# A minibinder against a Paenibacillus methionine sulfoxide reductase

The binder covers a surface of helices and loops where aromatic side chains lie among several arginines. This surface belongs to peptide-methionine (S)-S-oxide reductase from Paenibacillus, an enzyme that repairs oxidized methionine. Every structure and binding effect described here is predicted by computation, not measured.

Target sequence: MGNETIRLGMGCFWGPEAWIGAMEGVVGTMAGLAGGQSEDPGYRQPADHSETVQVVYDEAVLLLEQLLEQFWQRHRPAAINGYRAEPRYRSLILCTNEPQLQVAQQLQQADEARKETIIRLDTTFYPVDERHQKYYLQRQPDVLEQLVELYEATVSDWDVKALDTTLAARLNGWTRQQTTVERIRAELPSWPEPLEPLMQQRYEQLLDTMIDRSVANEN

Starting binder, 64 residues: EDEEDEFLLEDFYDMFIKELEDLLEDFEEDKGGDPEDYYEFIKEFLRITRRFLNFLSEFLERRR

Folding the sequences together gives this model.
Amino acid sequence: MGNETIRLGMGCFWGPEAWIGAMEGVVGTMAGLAGGQSEDPGYRQPADHSETVQVVYDEAVLLLEQLLEQFWQRHRPAAINGYRAEPRYRSLILCTNEPQLQVAQQLQQADEARKETIIRLDTTFYPVDERHQKYYLQRQPDVLEQLVELYEATVSDWDVKALDTTLAARLNGWTRQQTTVERIRAELPSWPEPLEPLMQQRYEQLLDTMIDRSVANEN
Amino acid sequence: EDEEDEFLLEDFYDMFIKELEDLLEDFEEDKGGDPEDYYEFIKEFLRITRRFLNFLSEFLERRR
């Protein structure tokens, strides 16, 4: 069973990218603009697009229903939609296929508050620049540097960005206490691509560093 | 149900902070010492702050 993609809008994408990135079954996150008609929007000039998080998830591990229940638990659609007149912040579910659309629409009917969410079939997505990805992780320079070094040391000829990885999504959430080092460690064997033993060892070393920070925060 | 309003506050705080960061970046890129640039910056700063203050006022009223 393959990965699925969906885009979710619920206000500023900083927080949602973090808590979504922490969920088991999420393969990756990407912050971007979507939901409008304009071509070539940018972070400063979003035009009629809204801030969204692109979620790639393994449907064998995380059901769409579970993701969308969390989506609706983590924001108030009417409050988001009413904050600004411009469409930058909207409650959106942008489905990439008809089965997703049907599930989202069915779940929407379960609660009157959910009816403020705009649900659409829409496959267009405009990623924002790297400096806006994994906002909270990028404010942890010691962790970010270790993540970057890990991938630069082991992926020599590929254009793989450390911020686009499953580990980056989990660490982004970890900075916001949305997951734990223990849960991340437990997930490693089940991630889509098996890690070579050296990469596994480097992941474990990085995670050990994060444990030290957790102990310091228990004051 | 309303006991999970912490996410709502954090969401709007992030939107407020993002608007301020964008305003500051635009100002720093465009300023050339022209006094009108400072006035426009302050006007927009107040507008952004008032928007968030209005949200906070409504948020606090609902929790009573």

The binder's first helix runs from the target's R74 and R76, past C12 and W14, to Y43 and R44. Its second helix brings R51 beside the target's Y83 and R84. Each trial mutates the binder and is compared with the parent sequence, the best design up to that point.

## Trial 1: E4->Q

With E4->Q, the predicted association with the target seems to hold. Near the start of the first helix, E4 has no stable contact, while glutamine rests against the target's R76. The added contact brings no evident advantage, and the parent sequence stays.

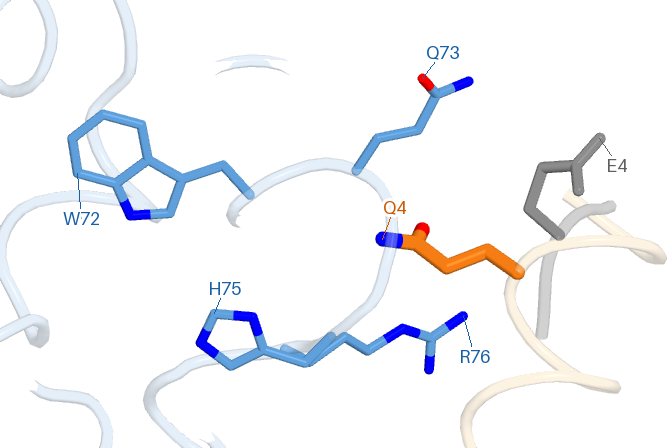
E4->Q near the target's H75 and R76, with the old side chain gray, the new one orange and target residues blue. Only one of the repeated predictions is pictured each time, with dashes for its possible hydrogen bonds; the text follows the consensus of the predictions, so the two can differ.

## Trial 2: F7->L/M15->A

The thing to know about F7->L/M15->A is that it weakens the predicted interaction. Leucine keeps the contact F7 makes with the target's R74. M15, however, lies against the target's C12, Y83 and Y89, and alanine reaches only Y89. Lost nonpolar contact is a plausible cause, though the mutations are not tested separately. Neither is kept.

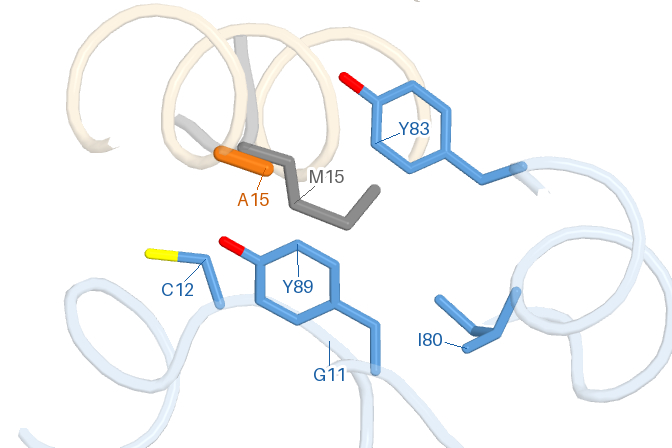
M15->A with the target's C12, Y83 and Y89.

## Trial 3: R47->E/R62->E

With R47->E/R62->E, the binder likely ranks above the parent sequence. Neither of these second-helix arginines has a lasting target contact. E47 has none either, but E62 forms a salt bridge with the target's R76. That bridge may help, as may the more negative charge facing an arginine-rich surface, so the credit belongs to the pair. Both enter the parent sequence.

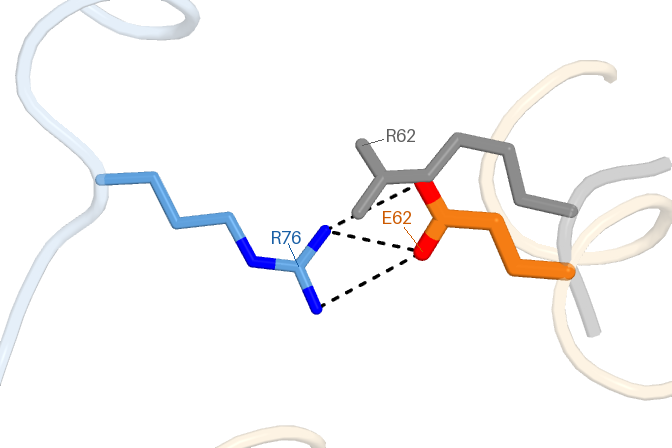
R62->E with the target's R76.

## Trial 4: F7->T/M15->P

Applied to this binder, F7->T/M15->P is predicted to be highly detrimental. Threonine only grazes the target's R74 and H75, where F7 sits against R74. Proline retains the target's C12 and Y89 but loses methionine's contacts with G11, I80 and Y83. The binder's F12 also leaves the target's A79 and I80. Proline lacks the backbone NH that a helix needs, so distortion may compound the losses. The pair is dropped.

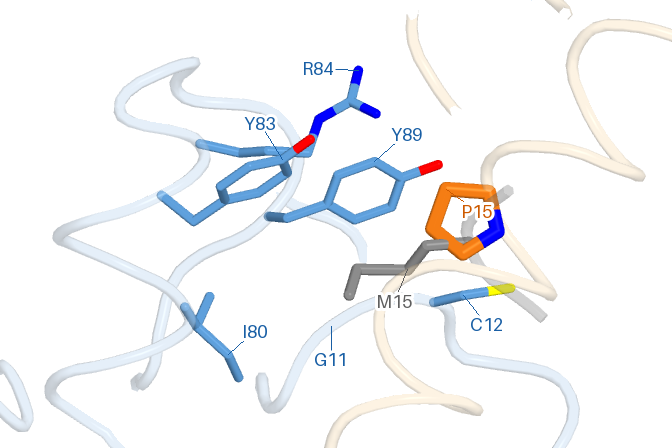
M15->P with the target's C12, I80, Y83 and Y89.

## Trial 5: F12->N/E19->S/D37->A

The computed verdict on F12->N/E19->S/D37->A is reduced binding. In the first helix, F12 covers the target's A79, I80 and Y83, while E19 touches Y89 and forms a salt bridge with R84. Their short, polar replacements hold none of these contacts. Position 37, in the second helix, makes no steady contact with either side chain. Either interface loss could explain the decline, and the parent sequence stands.

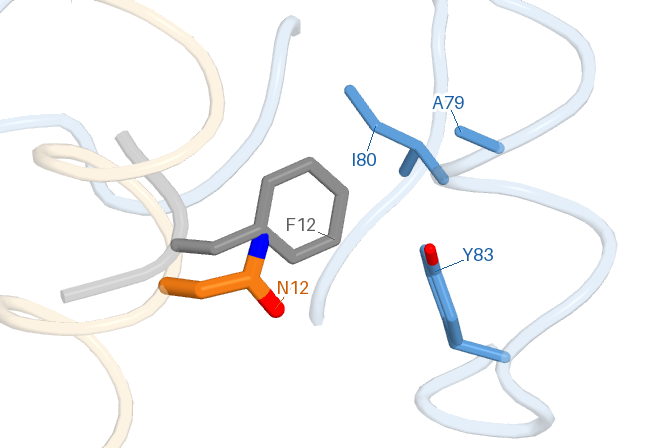
F12->N with the target's A79, I80 and Y83.

## Trial 6: F12->L

With F12->L, the modelled association seems to deteriorate. Leucine still touches the target's Y83 but misses A79 and I80. Because this mutation comes alone, it suggests that being hydrophobic is not enough here: the broad phenyl ring spans a patch that leucine cannot. F12 stays.

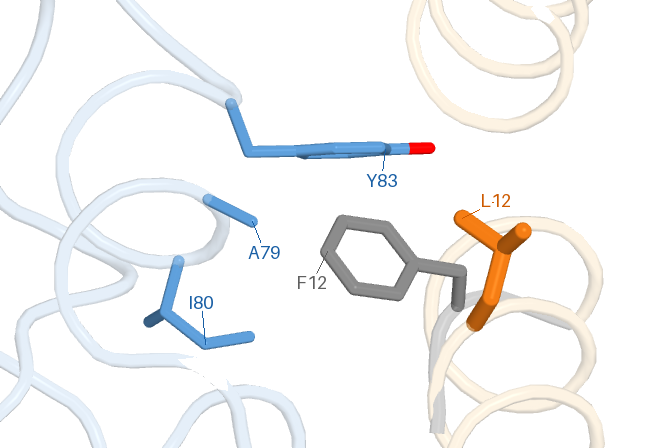
F12->L with the target's A79, I80 and Y83.

## Trial 7: D26->P

D26->P weakens the predicted interaction with the target. Late in the first helix, D26 forms a salt bridge with the target's R44. Proline touches that arginine but cannot pair with its charge, and it may also disturb the helix. The aspartate is retained.

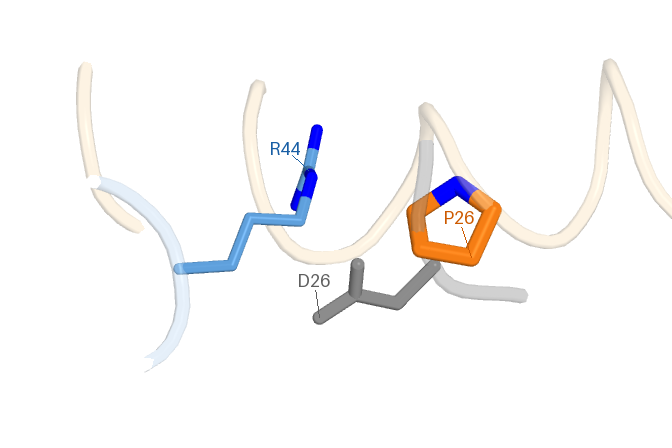
D26->P with the target's R44.

## Trial 8: D14->S/E19->Q/E21->M

With D14->S/E19->Q/E21->M, the binder likely ranks far below the parent sequence. Three acids leave the first helix. D14 touches the target's C12 and W14 and hydrogen-bonds to Y136, whereas serine keeps only C12. Q19 trades the salt bridge with the target's R84 for hydrogen bonds to R84 and Y83. M21 meets the target's W14 but gives up the hydrogen bond to Y135. The new contacts apparently do not replace what the carboxylates provide, and none of the mutations is kept.

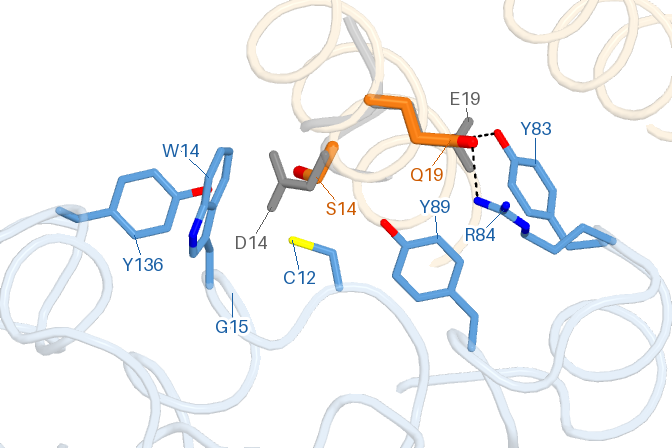
E19->Q and D14->S with the target's C12, W14, Y83, R84 and Y136.

## Trial 9: F12->Y/K18->R/R51->A

F12->Y/K18->R/R51->A is predicted to be detrimental to binding. Y12 preserves phenylalanine's contacts and adds hydrogen bonds to the target's backbone at A79 and I80. R18 keeps lysine's salt bridge with the target's E51 and hydrogen-bonds to Y89, but brings its positive charge near R88. A51 still touches the target's Y83 and R84, without arginine's charge beside R84. These mostly favorable-looking contacts do not explain the result. The parent sequence stays.

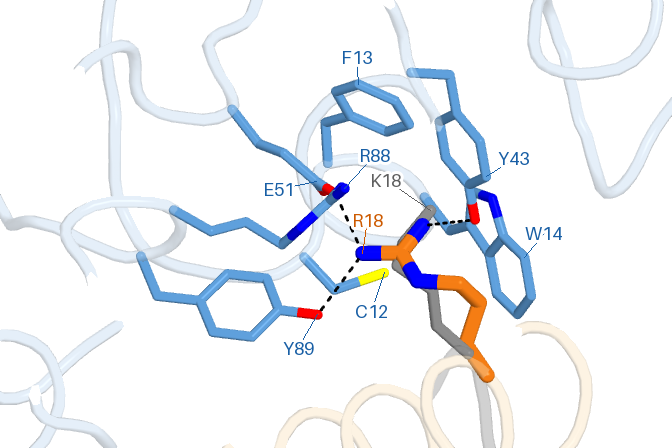
K18->R with the target's Y43, E51, R88 and Y89.

## Trial 10: D14->F

The predicted verdict on D14->F is reduced binding. Phenylalanine leans against the target's Y136 but cannot make aspartate's hydrogen bond to it, and the contacts with C12 and W14 disappear. The binder's I17 also loses the target's W14. A small hydrogen-bond acceptor seems to suit this spot better than a ring, so D14 remains.

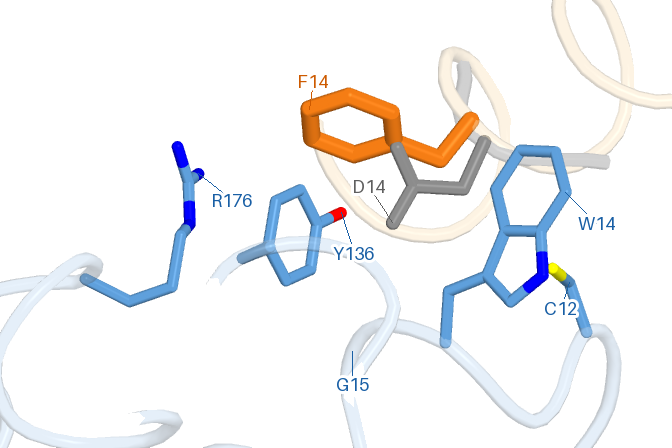
D14->F with the target's C12, W14 and Y136.

## Trial 11: E19->R/E21->K/D26->E

With E19->R/E21->K/D26->E, the computed association seems to deteriorate sharply. R19 replaces a salt bridge with a positive charge near the target's R84 and R88. K21 still hydrogen-bonds to the target's Y135 but approaches R139. E26 preserves the bridge to the target's R44. Repulsion from the two charge reversals is the likeliest explanation, though neither is isolated. All three mutations are discarded.

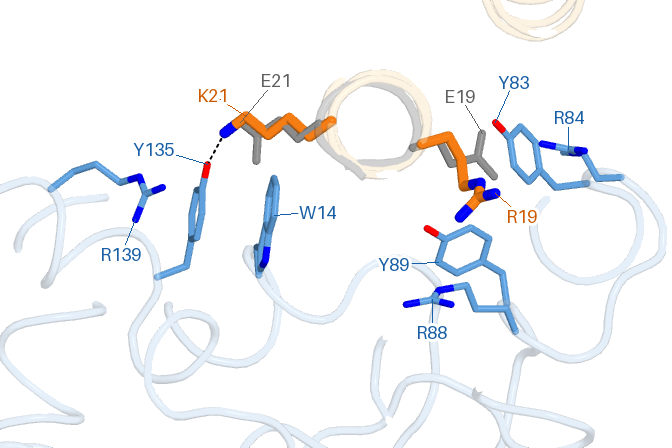
E19->R and E21->K with the target's R84, R88, Y135 and R139.

## Trial 12: L8->N/K18->E

The thing to know about L8->N/K18->E is that it leaves the predicted interaction about the same. L8 lies against the target's R76, which asparagine merely brushes. At position 18, the salt bridge switches from the target's E51 to R88, leaving glutamate near the like charge of E51. E18 still touches the target's C12 and W14 and hydrogen-bonds to Y43 and Y89. With opposite charges nearby, this site may accept either sign. The parent sequence is unchanged.

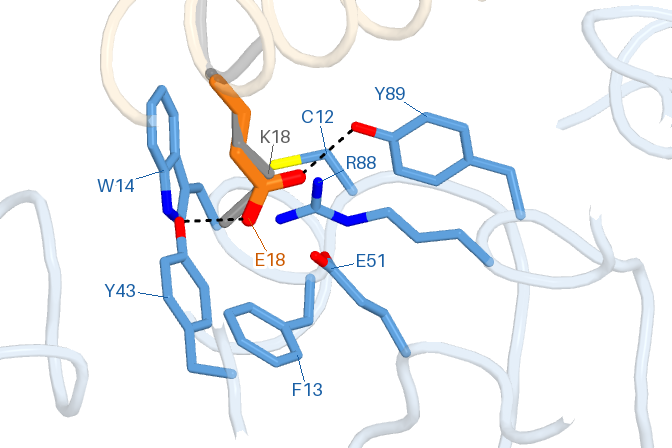
K18->E with the target's Y43, E51, R88 and Y89.

## Trial 13: E19->F

With E19->F, the binder likely ranks far below the parent sequence. Glutamate pairs with the target's R84 and touches Y89. The mutant cannot be placed reliably on the target, so its contacts are unknown. The serine, glutamine and arginine variants also lose this salt bridge and fare worse, albeit alongside other mutations, which points to a need for negative charge. E19 stays.

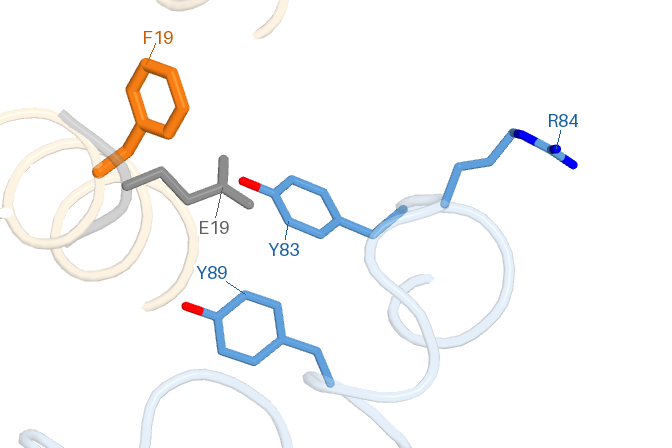
E19->F with the target's Y83, R84 and Y89.

## Trial 14: D22->I

Applied to this binder, D22->I is predicted to be beneficial. In the first helix, D22 touches and hydrogen-bonds to the target's Y43. Isoleucine gives up the bond and lies against both Y43 and R44. Nonpolar contact with the ring and the arginine's carbon chain may be worth more than the hydrogen bond. I22 joins the parent sequence.

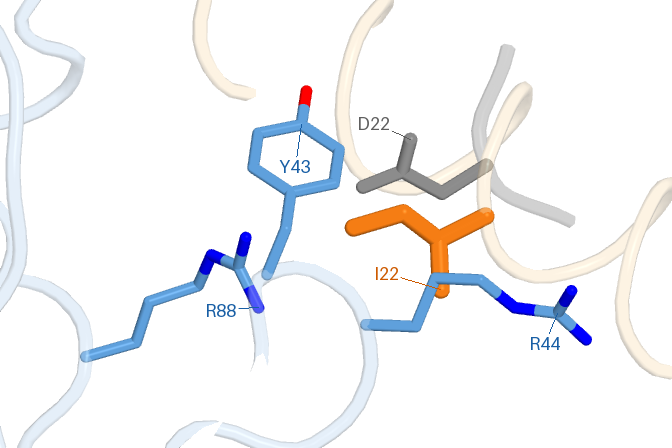
D22->I with the target's Y43 and R44.

## Trial 15: I22->V

The computed verdict on I22->V is essentially unchanged binding. Valine is one carbon smaller but still meets the target's Y43 and R44. Either branched, nonpolar side chain appears to serve, and the parent sequence keeps isoleucine.

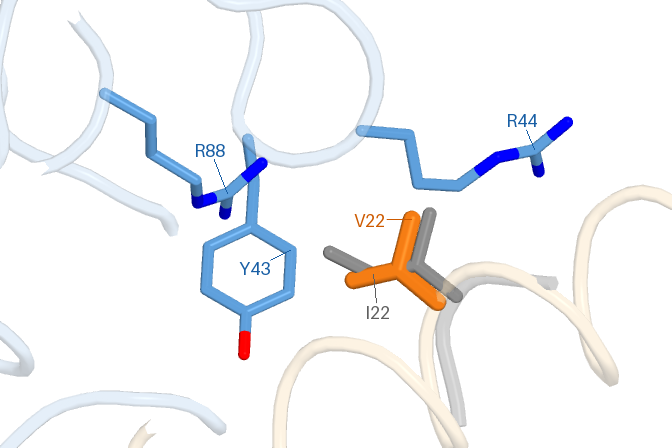
I22->V with the target's Y43 and R44.

## Trial 16: F7->Y/M15->I/K18->E

With F7->Y/M15->I/K18->E, the predicted association seems to improve. Y7 keeps phenylalanine's contact with the target's R74. I15 loses the target's G11 and I80 but holds C12, Y83 and Y89, a set that neither alanine nor proline preserves. E18 gives up lysine's bridge to the target's E51 and now sits near it as a like charge, but it removes a positive charge beside R88 and hydrogen-bonds to Y43 and Y89. The binder's F52 also gains a backbone hydrogen bond with the target's Y83.

No single mutation can take the credit, and K18->E gives no predicted gain when paired with L8->N. All three are carried forward.

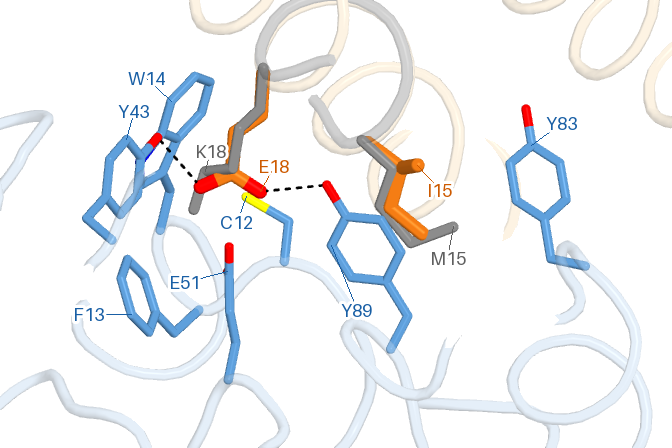
K18->E and M15->I with the target's C12, Y43, E51, Y83 and Y89.

## Trial 17: F12->Q/L23->A/E40->K

F12->Q/L23->A/E40->K weakens the predicted interaction. Glutamine only skims the target's Y83, losing phenylalanine's hold on A79 and I80. Position 23 in the first helix and position 40 in the second have no stable target contacts before or after. Loss of the ring is the likeliest cause, as F12->L suggests, though effects on the fold or overall charge remain possible. The parent sequence stands.

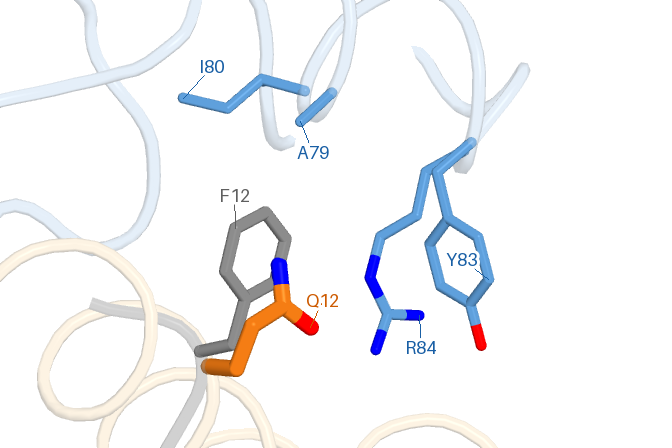
F12->Q with the target's A79, I80 and Y83.

## The final design

The best design comes from trial 16 and carries F7->Y/M15->I/K18->E/D22->I/R47->E/R62->E. It is predicted to bind far better than the starting binder, with a confidently modelled interface. The salt bridge from E62 does not persist in this model, where the binder's E4 pairs with the target's R76.

Final sequence: EDEEDEYLLEDFYDIFIEELEILLEDFEEDKGGDPEDYYEFIKEFLEITRRFLNFLSEFLEERR

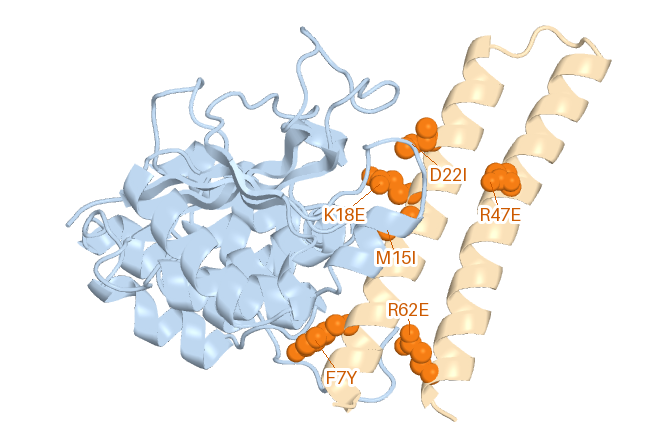
The final complex, with the target pale blue, the binder pale orange and side chains that differ from the start as orange spheres.

## What this target wants from a binder

The predictions favor a first helix that combines fitted nonpolar side chains with well-placed acids. They favor phenylalanine at binder position 12, over the target's A79, I80 and Y83, and isoleucine or valine at 22, against Y43. Less certainly, they favor isoleucine or methionine at 15, among the target's C12, Y83 and Y89, and an aromatic residue at 7, beside R74.

Among the polar positions, single mutations support glutamate at 19 for the target's R84, aspartate at 14 for Y136 and aspartate at 26 for R44. Glutamate at 21 for the target's Y135, at 18 for Y43 and Y89, and at 47 and 62 is supported only in combinations.

The predictions disfavor proline in the first helix, smaller or polar replacements at 12, phenylalanine at 14 or 19, and positive charges at 19 and 21 facing the target's arginines.